A valine on one helix of the target, a Phage-Barnase-EndoU-ColicinE5/D-RelE like nuclease 3 domain-containing protein from Coriobacteriia, offered a hydrophobic foothold among acidic neighbours, beside an exposed strand edge.

Target sequence: MNRSYACDMAERYPESDVLVGAAESVWNGSDARINISIDVSSKLVNHMSDYLPEALLSVFITDSDIRHIKRKHGSDEEERGQITIVPDDFSCIPRVLNEFDSCEHTDTDKLGNKKFLLKKNIGGTVYLVTVQRGKRKLEIKTMWKENRSGASC

Starting minibinder, 71 residues: MTEEEDARRKPSVDIIARRGIDPKTGKPILKLELHIDKRDENGKFRAQEEFLVIKDLSLTKPIPIQIIKDL

This is the structural model for those sequences.
């Protein structure tokens, strides 16, 4: 139990339990194919109306995305002022998606899929990168956290 | 091996999480629809199983996520 590293979001966003459970499965070595789709708030839907041809319907994350996060951010982040990502950190995802401080269009790939960086300060900063999929969806591609204690020098 | 071919050789689950209101109690709930495709060791389709899990959002009990952890 490491609630001090993750947002206390399960009580507001019960989808967090599903996301943490899936991340735990991946961290424990599962190779199952997983696709999790969640509802999003009107804040994100309205923000995305400038970028999508139809109203945003859902955000999803796959096992491949979870494995990418584990590979890139699941070890040795603390020396660089970032927090090593553990399964409990996936509990932050619904809050970032629904309550972000900023959501910036950062890139568009050669196929026309737009990328967005979402940020939310939750005792430190949580970053989510999402990519447009089709007319109405975003896929979560990566996540990392920065340690607020880097400012406590 | 392509990513699609690899996915067809492994068990898969699609999870759809939706918020709603229980029509009988008026309380907020979370509905989890799980669609599980079971496959044999060669990736051949064996079965599709569907589960509906409903969480009463007025209660603090955790969602029974063991099926997700056991993937």
């Amino acid at each position: 139990m490491n609630r001090s590293y993750a947002c206390d979001m399960a009580e507001r966003y019960p989808e967090s339990d599903v996301l943490v459970g899936a991340a735990e499965s991946v961290w424990n070595g599962s190779d199952a194919r997983i696709n999790i789709s969640i509802d999003v708030s009107s804040k994100l839907v309205n923000h995305m109306s400038d970028y999508l041809p139809e109203a945003l319907l859902s955000v999803f994350i796959t096992d491949s995305d979870i494995r990418h996060i584990k590979r890139k951010h699941g070890s040795d982040e603390e020396e660089r002022g970032q927090i090593t990502i553990v399964p409990d950190d996936f509990s932050c995802i619904p809050r970032v998606l629904n309550e972000f401080d900023s959501c910036e269009h950062t890139d568009t790939d050669k196929l026309g899929n737009k990328k967005f960086l979402l940020k939310k300060n939750i005792g430190g900063t949580v970053y989510l990168v999402t990519v447009q999929r089709g007319k109405r969806k975003l896929e979560i591609k990566t996540m990392w956290k920065e340690n607020r204690s880097g400012a406590s020098c | 091996m392509t990513e699609e071919e690899d996915a067809r050789r492994k068990p898969s689950v699609d999870i759809i999480a939706r918020r709603g209101i229980d029509p009988k109690t008026g309380k907020p709930i979370l509905k989890l629809e799980l669609h599980i495709d079971k496959r044999d060791e060669n990736g051949k389709f064996r079965a599709q199983e569907e589960f509906l899990v409903i969480k009463d959002l007025s209660l603090t009990k955790p969602i029974p996520i063991q099926i997700i952890k056991d993937l």

All structures and binding effects here were predicted by computation, and none was measured.

That valine, target Val18, initially met binder Ile15, Leu32 and Ile68. Binder Val13, Ile15 and Ala17 formed backbone hydrogen bonds with target Arg33, Asn35 and Ser37, pairing two strands. Binder Arg19 and Lys69 made salt bridges to target Glu15 and Glu24, respectively. Every substitution was made in the binder, on the running best.

## Mutant 1

Val53Thr/Ile63Met changed residues in the third strand and second helix, neither in steady contact with the target. With both in place, the binder was predicted to outperform the starting design by a wide margin, and it became the running best.

Neither new side chain made steady contact either. Elsewhere, binder Arg19 gained packing on target Tyr13 and a hydrogen bond to target Asn98, binder Thr60 hydrogen-bonded to target Asp17, and binder Leu32 left target Val18. The benefit was probably indirect, through a shift in how the binder sat.

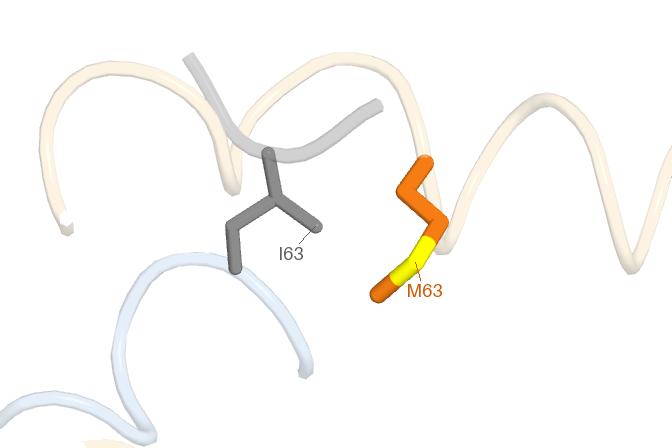
Ile63Met, with the old binder laid onto the new pose and no target residue near enough to draw; close-ups show old side chains in gray, new ones in orange and target residues in blue. In every panel, a dashed line is a polar contact in that particular model; the text goes by what most predictions agree on, which may be fewer bonds.

## Mutant 2

Leu57Asp/Leu71Gln replaced a second-helix leucine resting on target Pro14 and the terminal leucine resting on target Ala32. The model said the pair weakened the interface, and it was dropped.

Both contacts vanished, as did the hydrogen bonds to target Asn98 and Asp17. Polar side chains probably replaced the nonpolar packing poorly, although the cost could not be assigned to either one.

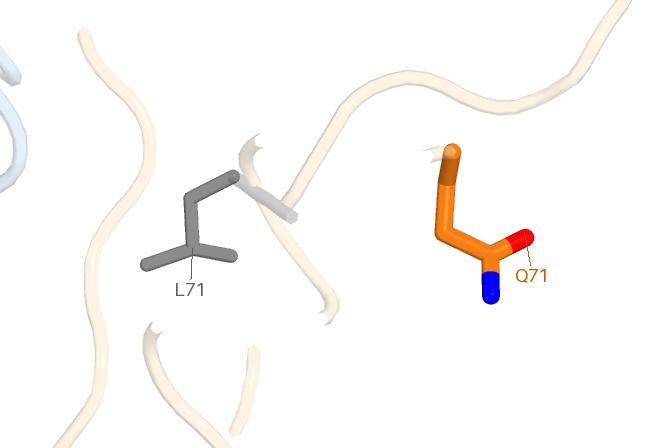
Leu71Gln, with the old binder laid onto the new pose and no target residue near enough to draw.

## Mutant 3

Lys10Tyr/Ile29Ser altered a loop lysine lying against target Asp31 and a second-strand isoleucine that grazed target Pro14. Binding was predicted to be looser than for the running best, which stood.

Binder Tyr10 found no lasting partner, Ser29 remained marginal, and the first strand lost packing on target Arg33 and Ile34. Either the lost loop contact or serine's weaker strand preference might have been responsible.

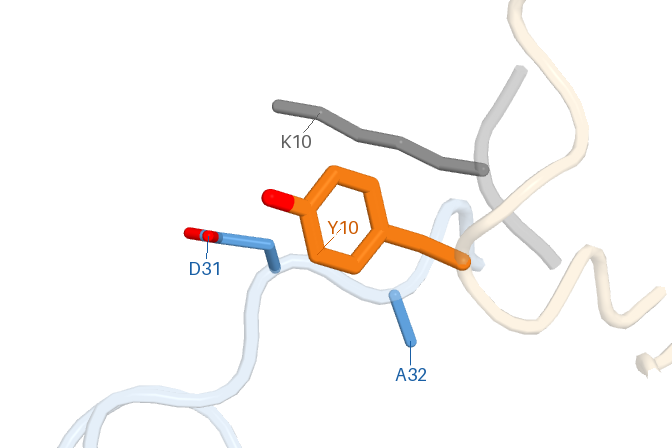
Lys10Tyr with target Asp31 and Ala32.

## Mutant 4

Lys24Glu/Ala47Pro changed two loop residues that lacked stable target contacts. The model suggested that affinity was higher than before, and both substitutions were carried forward.

The new residues also stayed off the interface. Binder Lys61, however, gained packing on target Val20 and a salt bridge to target Glu24, while contacts with target Asp31 and Ala32 were lost. Proline may have stiffened its loop, or the charge reversal may have acted indirectly; the two were never separated.

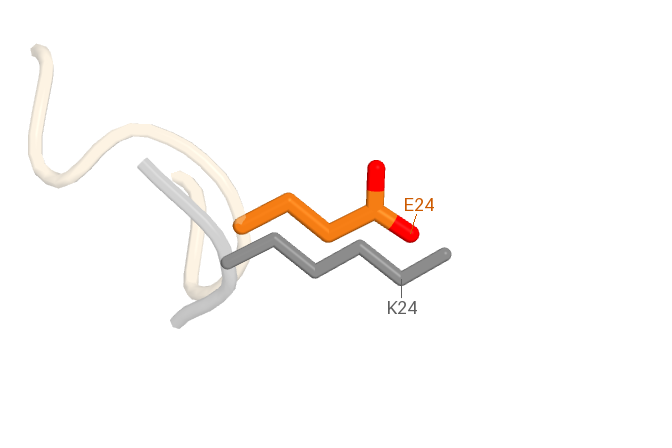
Lys24Glu, with no target residue near enough to draw.

## Mutant 5

Val13Met/Ile29Met replaced the first-strand valine whose backbone paired with target Arg33 and Asn35, and the isoleucine skimming target Pro14. With these in place, the binder was predicted to underperform the running best and was set aside.

The backbone bonds survived, but binder Lys61 lost its contact with target Val20 and its salt bridge to target Glu24. Both substitutions removed β-branched side chains, which favor strands, so the sheet may have been less well supported.

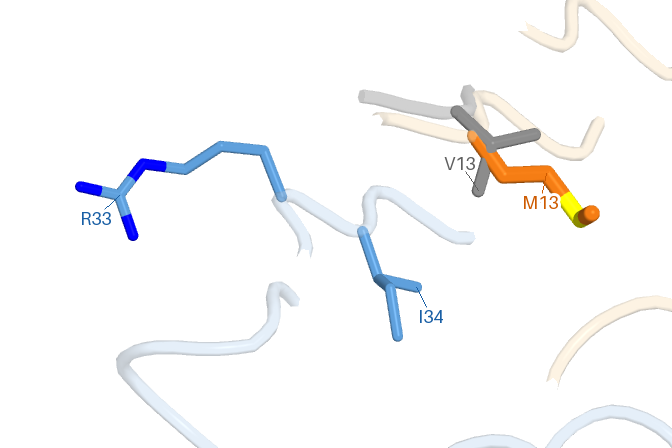
Val13Met with target Arg33 and Ile34.

## Mutant 6

Asp14Glu/Ile29Met altered strand residues that only brushed target Asn35 and Pro14, respectively. The model said the pair greatly weakened the interface, so neither was kept.

Binder Glu14 stayed peripheral and Met29 had no steady contact, while the second helix lost packing on target Val18, Val20 and Glu24. The local contacts did not explain so large a drop. Ile29Met had now appeared in two setbacks, but never alone.

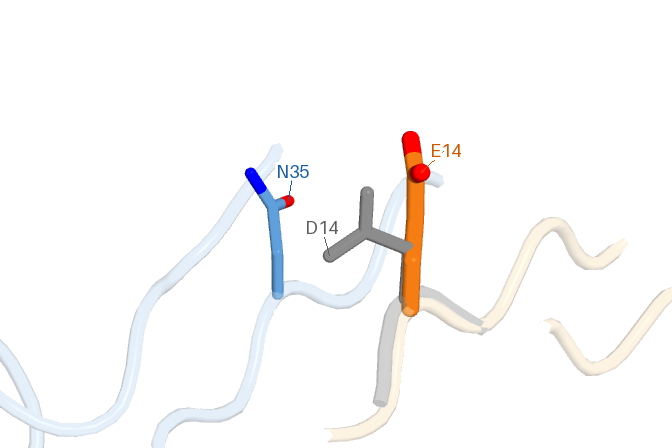
Asp14Glu with target Asn35.

## Mutant 7

Ile15Arg changed a first-strand residue that packed against target Val18 and Ile36 while its backbone bonded to target Asn35 and Ser37. Predicted binding was far looser than for the running best, and the mutant was rejected.

The model could not place this binder reliably, so no new contacts could be read. Most likely, a long, charged side chain could not be accommodated on the hydrophobic patch between the target's helix and strand.

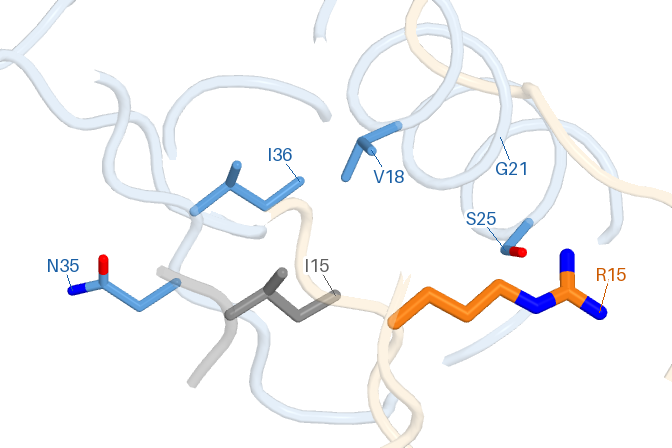
Ile15Arg laid onto the earlier design's pose, with target Val18, Gly21, Ser25, Asn35 and Ile36.

## Mutant 8

Leu30Ile/Leu57Met exchanged a second-strand leucine touching target Pro14 and Glu15 and the helical leucine touching target Pro14. The model suggested much lower affinity than before, and both leucines stayed.

The replacements kept those contacts, but binder Arg19 left target Pro14, and binder Lys61 left target Asp17 and Val20. Hydrophobicity alone was apparently insufficient; a change of shape at either position may have disturbed the surrounding fit.

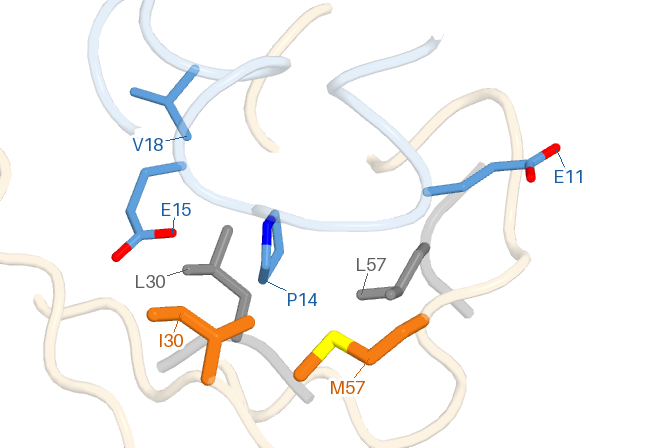
Leu30Ile/Leu57Met with target Glu11, Pro14, Glu15 and Val18.

## Mutant 9

Pro64Ile replaced a second-helix proline that sat against target Val18. With isoleucine in place, the binder was predicted to outperform the running best and took its place.

Binder Ile64 covered both Val18 and Gly21 of the target. Binder Thr60 gained packing on target Asp17 and Val18, and binder Lys61 reached target Gly21. Glycine has no side chain, so isoleucine plausibly filled the hollow above it. Removing proline may also have made the helix more regular.

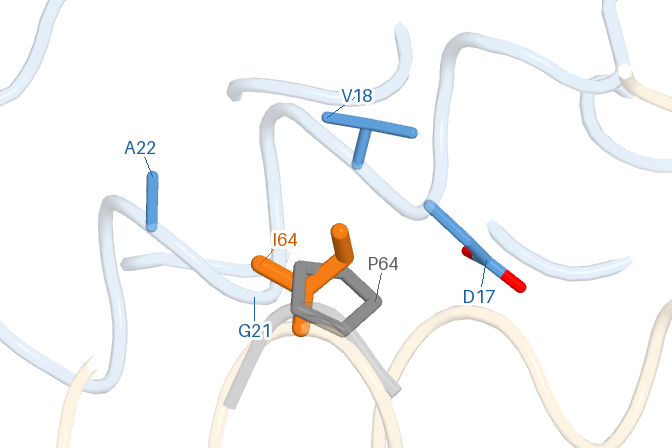
Pro64Ile with target Asp17, Val18, Gly21 and Ala22.

## Mutant 10

Arg19Gln removed a first-strand arginine that lay across target Tyr13, Pro14 and Glu15, with a salt bridge to that glutamate and a hydrogen bond to target Asn98. The model said the interface remained about as strong, and the running best was unchanged.

Glutamine still packed against target Pro14 and Glu15 and hydrogen-bonded to the latter. The salt bridge apparently added little, as is common where water competes for charged groups.

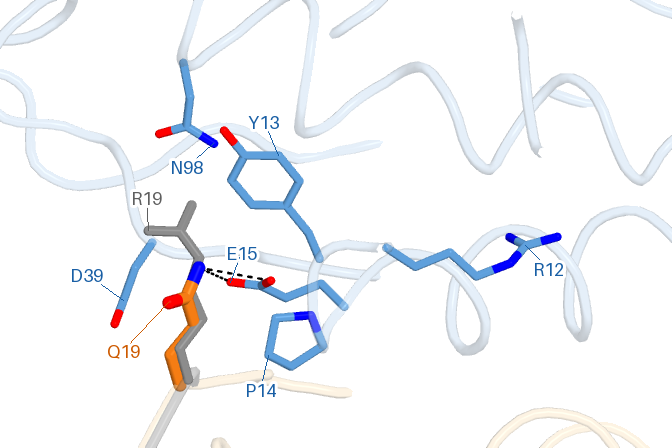
Arg19Gln with target Tyr13, Pro14, Glu15 and Asn98.

## Mutant 11

Ile16Gln/Thr60Val changed a strand residue at the fringe of target Ser37 and a helical residue against target Asp17 and Val18. Predicted binding was on par with the running best, and the pair was not adopted.

Both positions kept their contacts. Valine resembles threonine in shape, which suggested that binder position 60 contributed through packing more than through its hydroxyl.

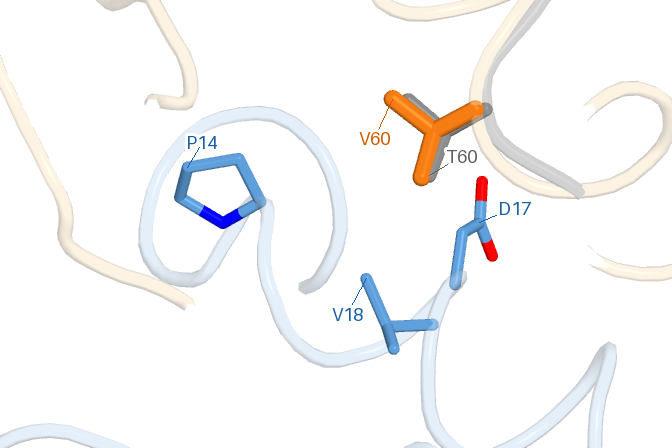
Thr60Val with target Pro14, Asp17 and Val18.

## Mutant 12

Asp14Asn/Lys61Pro altered the aspartate brushing target Asn35 and the helical lysine spanning target Asp17, Val20, Gly21 and Glu24. The model suggested far lower affinity than before, and the pair was discarded.

Binder Asn14 remained marginal. The proline touched only target Asp17, the salt bridge was gone, and binder Leu57 and Thr60 lost their packing. Proline lacks lysine's reach and charge and can distort a helix, making it the likelier cause, though it was not tested alone.

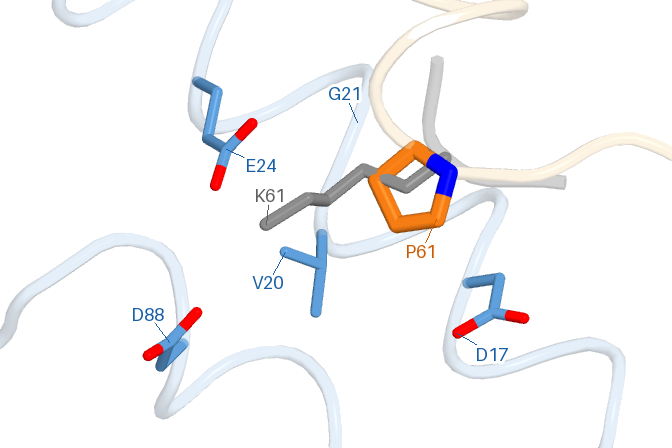
Lys61Pro with target Asp17, Val20, Gly21, Glu24 and Asp88.

## Mutant 13

Val13His changed only the valine paired through its backbone with target Arg33 and Asn35. With histidine in place, the binder was predicted to underperform the running best, so valine stayed.

Those bonds persisted, but binder Pro11 lost its backbone bond to target Arg33, and binder Ile15 came off target Val18. As with methionine earlier, a larger residue without β-branching may have held the strand less well.

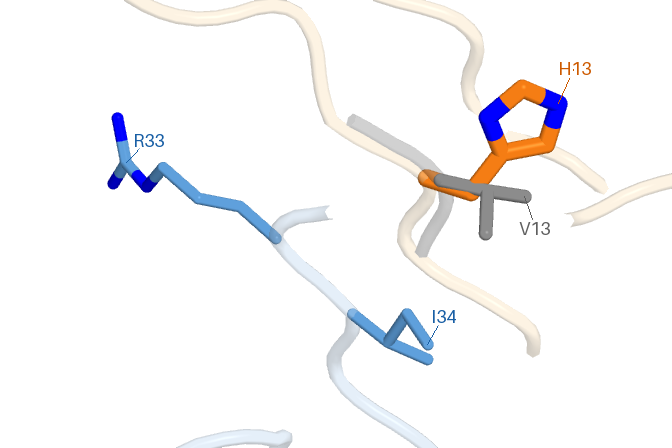
Val13His with target Arg33 and Ile34.

## Mutant 14

Arg19Lys replaced the arginine contacting target Tyr13, Pro14, Glu15 and Asn98. The model said interface strength was essentially unchanged, and arginine was retained.

Lysine lay against target Pro14 and Glu15 without a salt bridge or hydrogen bond. Arginine, glutamine and lysine all shared this packing, which may have been all the position needed.

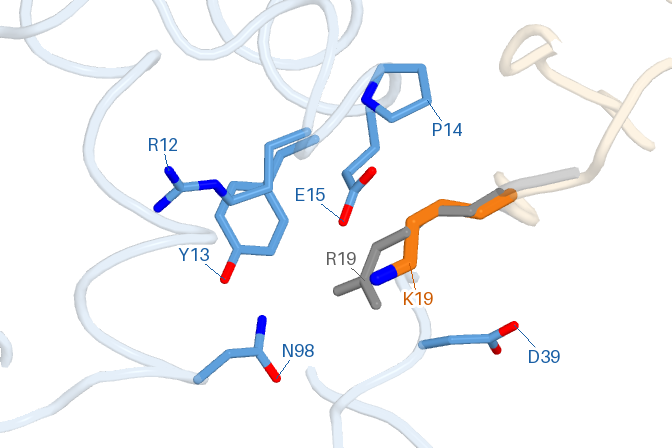
Arg19Lys with target Tyr13, Pro14, Glu15 and Asn98.

## Mutant 15

Leu57Phe/Ile65Gly changed two second-helix residues, the first against target Pro14 and the second against target Gly21 and Glu24. Binding was predicted to be level with the running best, which stood.

Phenylalanine kept the proline contact, while glycine merely grazed target Ser25. Either the isoleucine's packing was dispensable or the aromatic ring compensated for its loss.

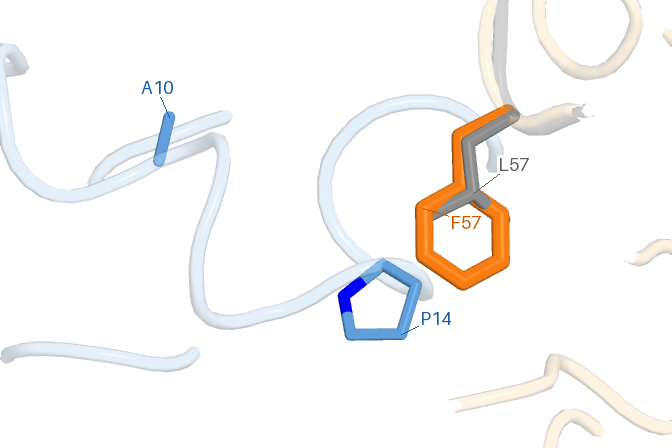
Leu57Phe with target Ala10 and Pro14.

## Mutant 16

Val13Gln/Pro28Arg replaced the valine paired with target Arg33 and Asn35 and a second-strand proline resting on target Glu11. The model suggested that affinity fell sharply, and neither was kept.

Glutamine preserved the backbone bonds, but arginine only skimmed target Glu11 and Arg12. Binder Ile15 again lost target Val18, and binder Ser12 lost target Arg33. This fitted a preference for valine at binder position 13, although the arginine could have added to the damage.

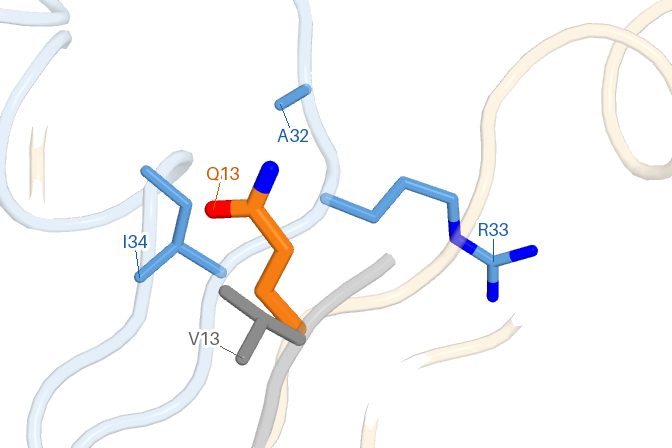
Val13Gln with target Ala32, Arg33 and Ile34.

## Mutant 17

Lys10Trp changed a loop residue that by then scarcely reached target Asp31 and Arg33. With tryptophan in place, the binder was predicted to match the running best and was not taken forward.

Tryptophan lay across target Asp31, Ala32 and Arg33 and hydrogen-bonded to the aspartate's backbone. These extra contacts brought no clear benefit, perhaps because ordering a loop carries its own cost.

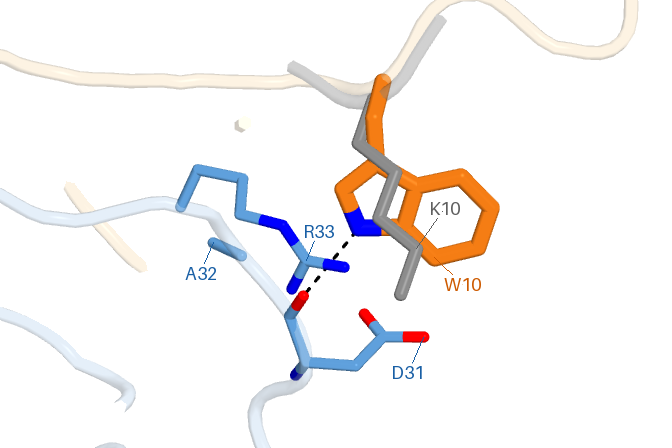
Lys10Trp with target Asp31, Ala32 and Arg33.

## Mutant 18

Thr53Val restored the original residue at a third-strand position without steady target contact. The model said the interface was about as strong as before, so threonine remained.

Valine made no lasting contact either. This reversion pointed to Ile63Met as the likelier source of the first mutant's gain, although the background had since changed.

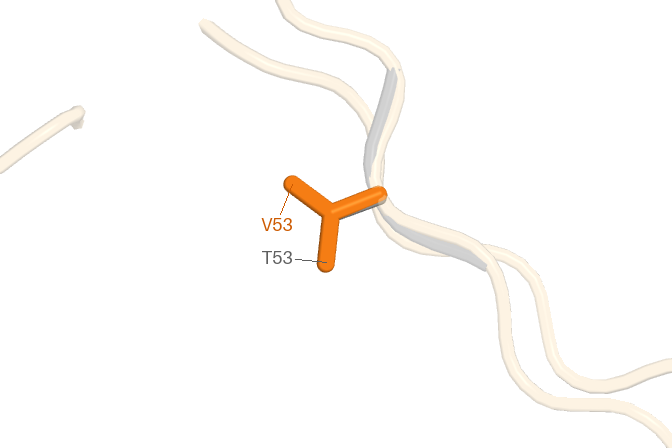
Thr53Val, with no target residue near enough to draw.

## The overall best

Mutant 9 was the overall best, carrying Lys24Glu/Ala47Pro/Val53Thr/Ile63Met/Pro64Ile. It was predicted to bind far better than the starting design, with a confidently modelled interface.

Final sequence: MTEEEDARRKPSVDIIARRGIDPETGKPILKLELHIDKRDENGKFRPQEEFLTIKDLSLTKPMIIQIIKDL

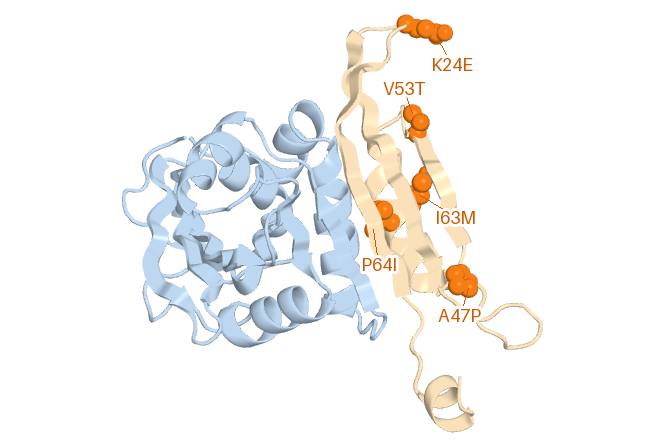
The whole final complex, with the target in pale blue, the binder in pale orange and side chains that differ from the start as orange spheres.

## What this target wanted

The predictions favored a binder that paired a strand with target Arg33 to Ser37 and laid a helix over target Val18 and Gly21. On the binder's strand, they favored hydrophobic Ile15 and compact, β-branched Val13. On its helix, they favored isoleucine over proline at position 64 and, less certainly, a long, positive Lys61 reaching target Glu24. Binder Met63 probably helped indirectly.

Around target Pro14, paired substitutions pointed to leucine at binder position 30 and leucine or phenylalanine at 57. Binder position 19 accepted arginine, glutamine or lysine, and position 60 threonine or valine, while added contact from position 10 earned nothing clear.

The predictions argued against arginine at binder position 15 and larger residues at 13. On evidence from pairs only, they also disfavored proline at 61, polar replacements for Leu57 and Leu71, and the loss of Ile29 from the binder's sheet.